# A minibinder against a DUF1214 domain-containing protein

The target is a DUF1214 domain-containing protein from Altericroceibacterium endophyticum.

Target sequence: MAQFLRPIATTLSSRIATGDHTSIDEAVPDDGDYIRTQNIYPGGAAAVFECRLSPALQPRSPNATLRLRSYDPQPYGSYMTLSLKQGAQQLWTAEYDPPGIGIRTAEVSPDISGVTDWSDLSLRCEFYLPDWQTPGGARNVYLYWLELEIPDRVPASLLMLL

Starting binder: NIIEEVQEFYRDYLAAYQTFKAATGLDPETAAKEFLRKLIVIRGGDAMIATLDKKIRDLSAIETSDGAEAKKIRHQIRFLKFMKADIQELQ

Backbone model:
Amino acid sequence: MAQFLRPIATTLSSRIATGDHTSIDEAVPDDGDYIRTQNIYPGGAAAVFECRLSPALQPRSPNATLRLRSYDPQPYGSYMTLSLKQGAQQLWTAEYDPPGIGIRTAEVSPDISGVTDWSDLSLRCEFYLPDWQTPGGARNVYLYWLELEIPDRVPASLLMLL
Amino acid sequence: NIIEEVQEFYRDYLAAYQTFKAATGLDPETAAKEFLRKLIVIRGGDAMIATLDKKIRDLSAIETSDGAEAKKIRHQIRFLKFMKADIQELQ
């Protein structure tokens, strides 16, 4: 059975107006509960949310799926940088574009090959507007849900051989 | 240059969208869909997609060693691709 790592603690919250890890940690997304940024401005400082993930066991294979559900009330032009961390070490990062119109769920494939401690993972989300947008583009953006799925654990019998 | 053209295109699109939303009083998601549907009716979805595809090609042809410029190009290409996908869905 696959393992699901969920937000269990907020470790950084900068320019966040509403919510914490408990707003986005459900097994099934709840659009009534969310993280909402403060106003973010074109070319301005990012809003940053970082959370610790629930611990997991060594998965059988290196496949990972990070699911997120987000919303930009203005169509197009807000962006998010996603980072997987172990302690202070960044293991993986990618830019995620918010979906076009409306609330959307997306999947990305983090590189988990660098994980050495499955009890020490964090996810960092940076929300920003690029400097080429109009001054009227300033707004709040929303994150409703995060979930990291990894494969089932290595069987106990194989761990004895390793 | 194409980077300035895409910036102006986004600015004009957003201004027209905001005017439409204000005039209709629609919630943001409905306003965004209805505005794009109206544009598709007026201009033609295939013609709009062809214009977006040309902008994507012109942006993709830029070679740059400047990290900030490369990031802006990536952002603009993603914006155009998302708009293209929405046109394809609503068309």

All structures and effects on binding described here are computed predictions, not measurements.

## The target's acidic patch and its loop at Q74

Trial 1 changes the binder's R to Q at position 78, in helix 4, where the arginine forms salt bridges with the target's E95 and D97. Predicted binding is essentially unaffected, and the starting design remains the parent, the best so far. The glutamine only grazes these residues, so the salt bridges appear dispensable.

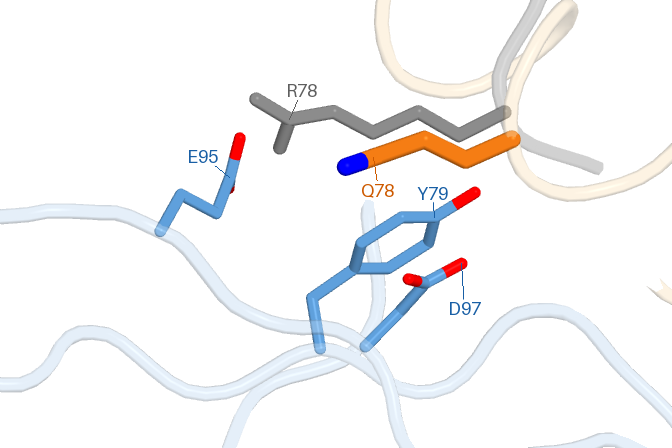
R to Q at position 78 near the target's Y79, E95 and D97, with the old side chain gray, the new one orange and target residues blue. Here and below, any dashes link polar atoms that lie close in one sampled model; the text follows the consensus of the predictions, so the two can differ.

Trial 2 makes three mutations: E to W at position 29, K to G at 33 and R to I at 78. The first two, in helix 2, replace residues lying against the target's G102 and I101. Together the three greatly weaken predicted binding and are dropped. No reliable bound arrangement emerges, so contacts cannot explain the loss, although glycine can destabilize a helix.

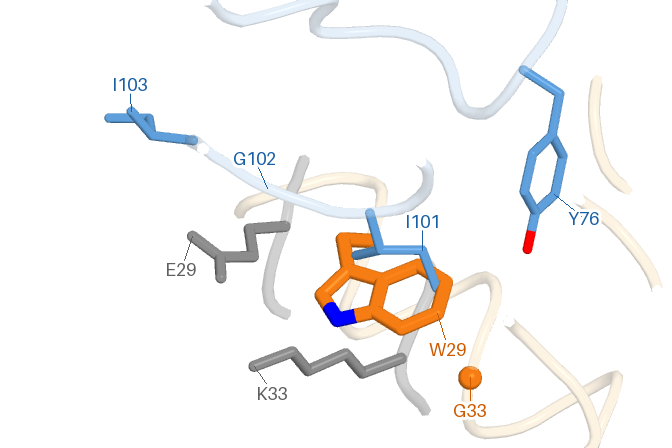
E to W at position 29 and K to G at 33, laid onto the parent's pose near the target's I101 and G102.

Trial 3 changes Q to N at position 18 in helix 1, shortening a side chain that hydrogen-bonds to the target's Q74. The mutation has no clear effect on modelled binding and is not kept. The asparagine hardly reaches Q74, suggesting that this bond contributes little here.

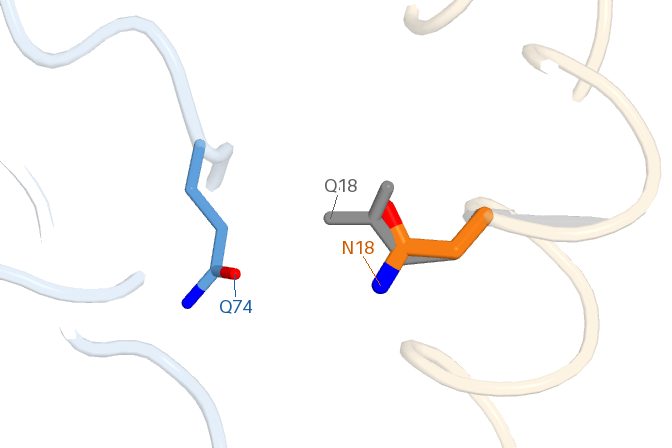
Q to N at position 18, beside the target's Q74.

Trial 4 changes F to N at position 82 in helix 4, where the ring rests on the target's Y76, D97 and P99. This seems to help predicted binding, and the variant becomes the parent. N82 still touches Y76 and now hydrogen-bonds to D97. A small amide probably suits the neighbouring carboxylate better than a nonpolar ring does.

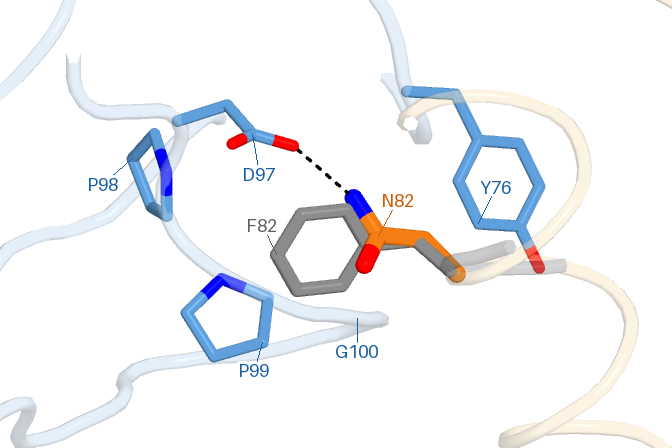
F to N at position 82, among the target's Y76, D97 and P99.

Trial 5 combines Y to F at position 17 with R to Q at 78. In this parent, Y17 lies on the target's P75 and R78 pairs with its D97. Computed binding improves, and both mutations are carried forward. F17 now rests on the target's Q74, while Q78 touches D97 without a salt bridge, and the N82 bond to D97 disappears. The glutamine was neutral earlier, which points toward F17, but the parent has since changed and neither mutation can be credited alone.

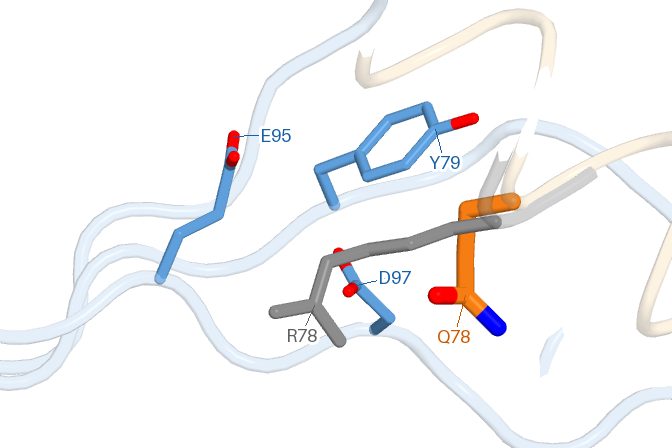
R to Q at position 78, near the target's E95 and D97.

## Helix 2 and neighbouring contacts

Trial 6 changes P to R at position 28 and K to V at 33, residues that touch the target's P73 and I101, respectively. The pair weakens predicted binding and is discarded. R28 reaches the target's Y71 and Y142, and V33 stays on I101, but the binder's F17 and A32 lose their hold on Q74 and P75. The added contacts may come at the cost of a poorer fit along that loop.

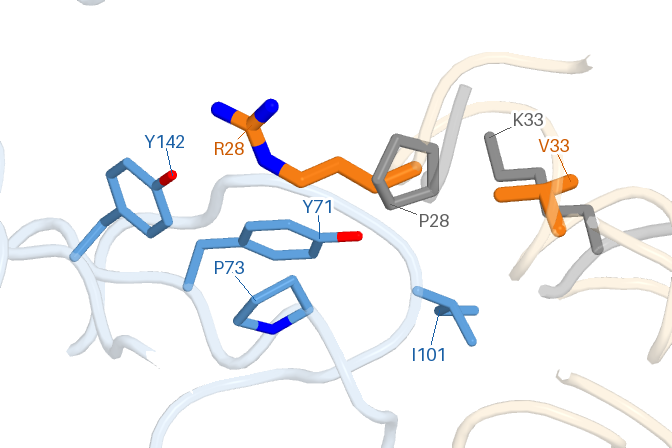
P to R at position 28 and K to V at 33, with the target's Y71, P73, I101 and Y142.

Trial 7 changes K to Q at position 33, against the target's I101, and R to Q at 74, which forms a salt bridge with its E95. Expected binding stays about level, and the parent stands. Q33 keeps its contact, while the binder's new Q74 finds no steady partner. The binder's K71 pairs with E95 instead, perhaps compensating.

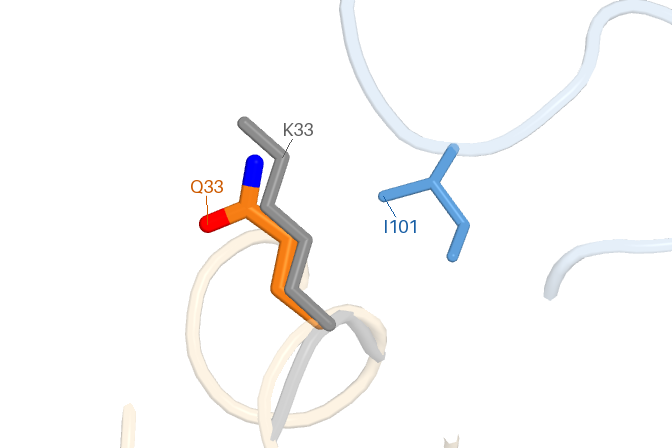
K to Q at position 33, against the target's I101.

Trial 8 changes K to H at position 33 and F to W at 79, whose side chains meet the target's I101 and Y76. The combination appears to hurt modelled binding and is set aside. Both new residues keep those partners, but the binder's H75 loses the target's Y128. The larger ring at 79 may disturb helix 4, though the mutations are not separated.

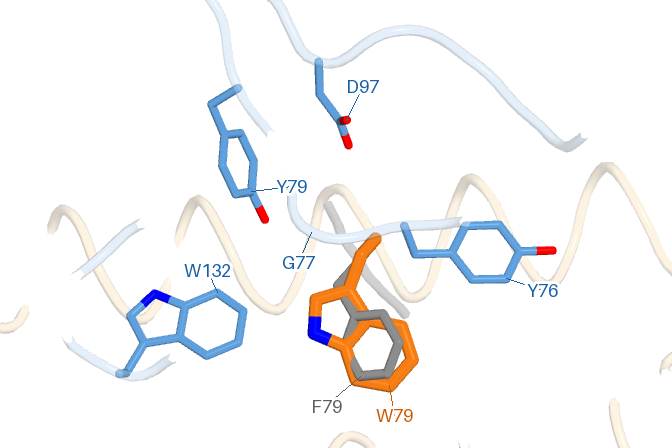
F to W at position 79, among the target's Y76, Y79 and W132.

Trial 9 changes Q to L at position 18, which hydrogen-bonds to the target's Q74, and P to Y at 28, which touches its P73. Predicted binding is about the same, so neither is kept. Both new side chains lie against Q74, and Y28 retains P73. H75 again loses Y128, so that loss alone is unlikely to explain the previous trial.

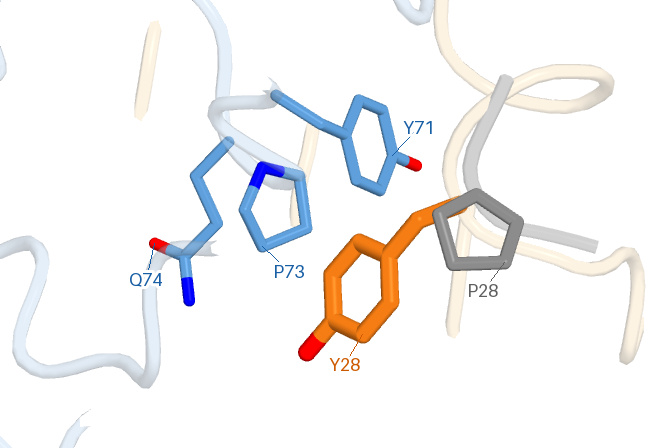
P to Y at position 28, beside the target's P73 and Q74.

## The face of helix 1

Trial 10 changes R to F at position 11 and K to L at 21. R11 hydrogen-bonds to the backbone of the target's W132 and touches T134, while K21 only brushes Q74. These mutations lower computed binding, and the parent stays. F11 lies on Q133 and T134 without the hydrogen bond, and L21 makes no lasting contact. Nonpolar side chains may be a poor match for these polar surfaces.

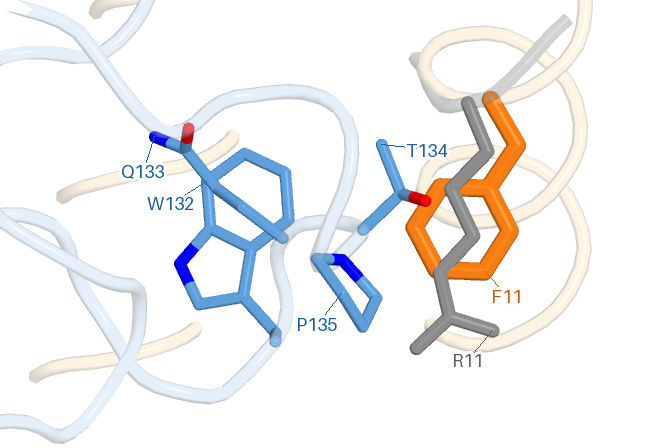
R to F at position 11, near the target's W132, Q133 and T134.

Trial 11 changes Y to Q at position 10, Q to N at 18 and L to M at 36. Y10 contacts the target's W132 and hydrogen-bonds to its Q133 and Y76 backbone; Q18 bonds to Q74, and L36 skims Y76 and I101. The set has no clear effect on predicted binding and is not adopted. Q10 keeps the backbone bond and adds one to the target's Y79, N18 bonds to Q74, and M36 settles onto Y76 and I101. These gains may be offset in helix 4, where the binder's R74 and H75 lose polar contacts.

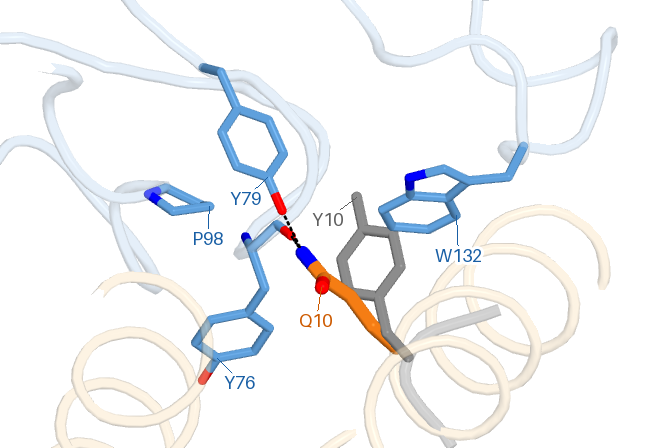
Y to Q at position 10, with the old binder laid onto the new pose near the target's Y76, Y79 and W132.

## Around the target's Y76 and W132

Trial 12 changes Y to W at position 13 and D to F at 86. Both old residues touch the target's Y76; D86 also hydrogen-bonds to Y76 and the I101 backbone, and forms a salt bridge with R104. Modelled binding seems to suffer badly, and both mutations are dropped. The complex cannot be placed with confidence, though phenylalanine could make none of the aspartate's polar bonds.

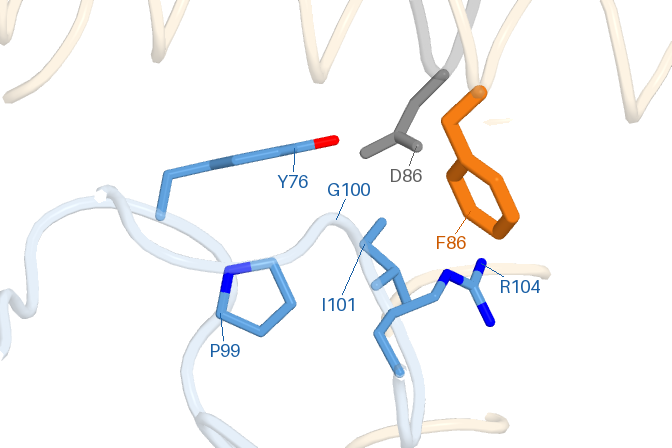
D to F at position 86, near the target's Y76, I101 and R104.

Trial 13 changes only D to W at position 86, replacing that same bonded aspartate. Predicted binding falls sharply, and the parent is retained. W86 touches the target's Y76, I101 and R104, but the hydrogen bonds and salt bridge are gone. This isolated mutation suggests that the site needs a compact, negatively charged acceptor, which bulk cannot replace.

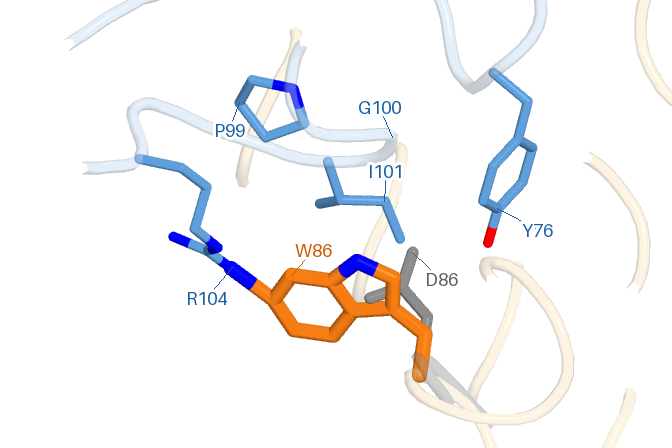
D to W at position 86, against the target's Y76, I101 and R104.

Trial 14 changes Y to A at position 10 and H to W at 75. Y10 bonds to the target's Y76 backbone and Q133, while H75 sits among its Y79, E95, Y128, P130 and W132. The pair greatly weakens expected binding and is discarded. A10 still touches W132 but loses the hydrogen bonds, and W75 gives up W132 and the bond to Y128. Glutamine at 10 kept the backbone bond and was tolerated, so losing it may matter, as may crowding at 75.

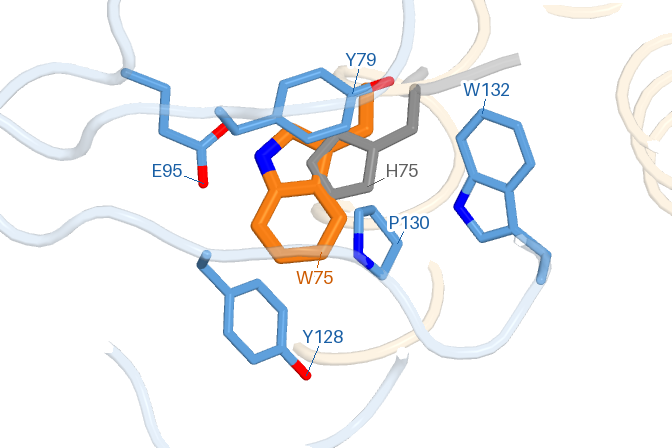
H to W at position 75, among the target's Y79, E95, Y128, P130 and W132.

Trial 15 changes K to N at position 33, beside the target's I101, and D to Y at 86, amid its Y76, I101 and R104. Computed binding is far weaker, and neither mutation is kept. N33 lets go of I101, and Y86 merely leans on Y76. As with the other aromatic replacements, losing the aspartate's polar network is a likely cause.

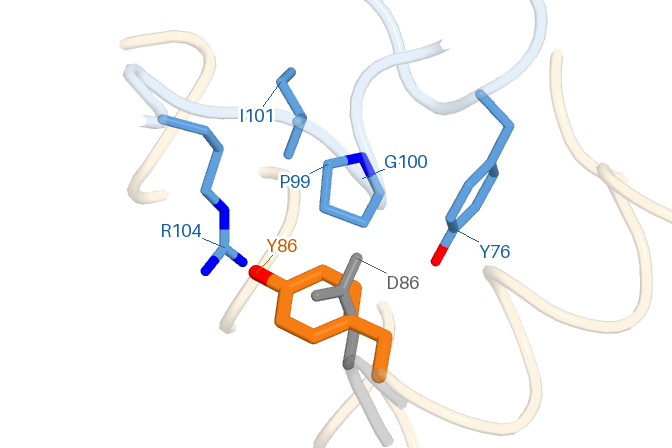
D to Y at position 86, near the target's Y76, I101 and R104.

## The loops at Q74 and I101

Trial 16 changes L to Q at position 14, E to L at 29 and D to E at 58. L14 rests on the target's Q74, E29 touches G102 and bonds through its backbone to Y71, and D58, in helix 3, has no steady target partner. The set seems to help predicted binding and becomes the parent. Q14 hydrogen-bonds to Q74 and the P75 backbone, L29 keeps the Y71 bond, and E58 stays unengaged. The binder's Y10 also gains a bond to R139. Q14 plausibly helps by satisfying the loop's polar groups, but it is not tested alone.

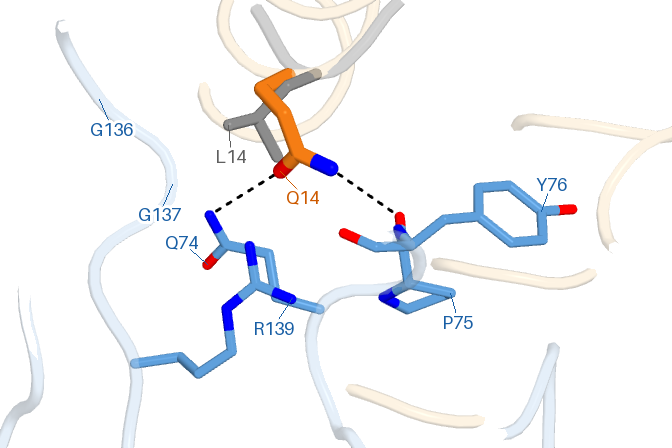
L to Q at position 14, near the target's Q74, P75 and R139.

Trial 17 changes Q to N at position 18, which bonds to and lies against the target's Q74, and K to H at 33, which touches its I101. Modelled binding improves, and both mutations are kept. N18 retains the hydrogen bond and H33 stays on I101, so the contacts offer no clear explanation. Each appeared earlier without a gain, suggesting that the benefit depends on context.

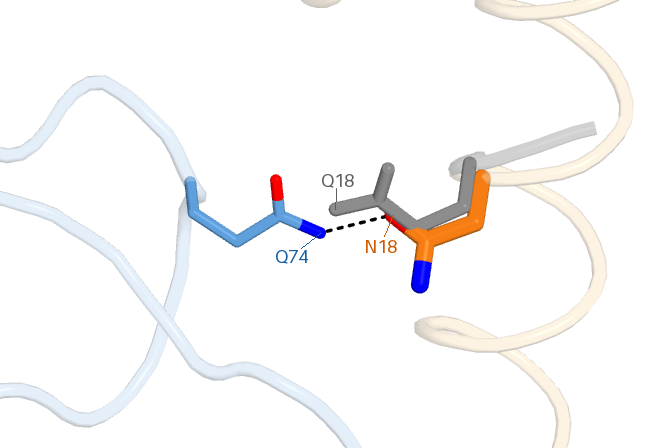
Q to N at position 18, next to the target's Q74.

## The assembled interface

The best design comes from trial 17 and is predicted to bind far better than the start. It carries Q14, F17, N18, L29, H33, E58, Q78 and N82.

Final binder: NIIEEVQEFYRDYQAAFNTFKAATGLDPLTAAHEFLRKLIVIRGGDAMIATLDKKIRELSAIETSDGAEAKKIRHQIQFLKNMKADIQELQ

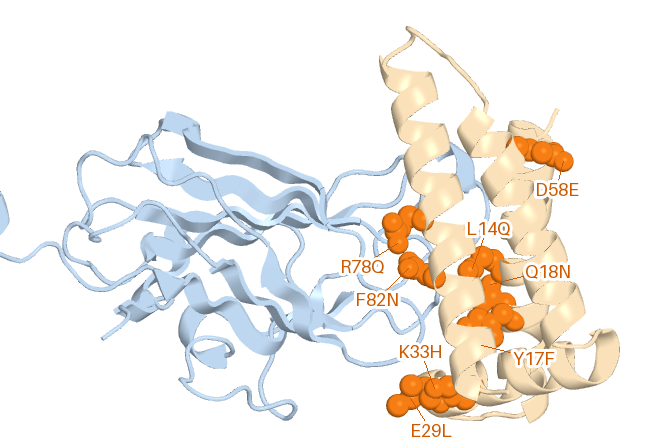
The final complex, with the target pale blue, the binder pale orange and side chains that differ from the start as orange spheres.

The predictions most clearly favor a small acidic residue at binder position 86, bonded to the target's Y76, I101 backbone and R104, and a small amide at 82 beside D97. The binder's Y13, F79 and M83 cover Y76, while A32, H33 and L36 meet I101. Near the target's W132, the favored designs keep histidine at 75 and hydrogen-bonding side chains at 10 and 11. Along the Q74 loop, they pair amides at 14 and 18 with phenylalanine at 17, though these gains come only in combinations. Positive charge at 78 appears optional.

Above all, the predictions argue against aromatic residues at 86. Less certainly, since each came with other mutations, they disfavor tryptophan at 13, 29, 75 or 79, alanine at 10, glycine at 33, arginine at 28, and nonpolar replacements at 11 and 21.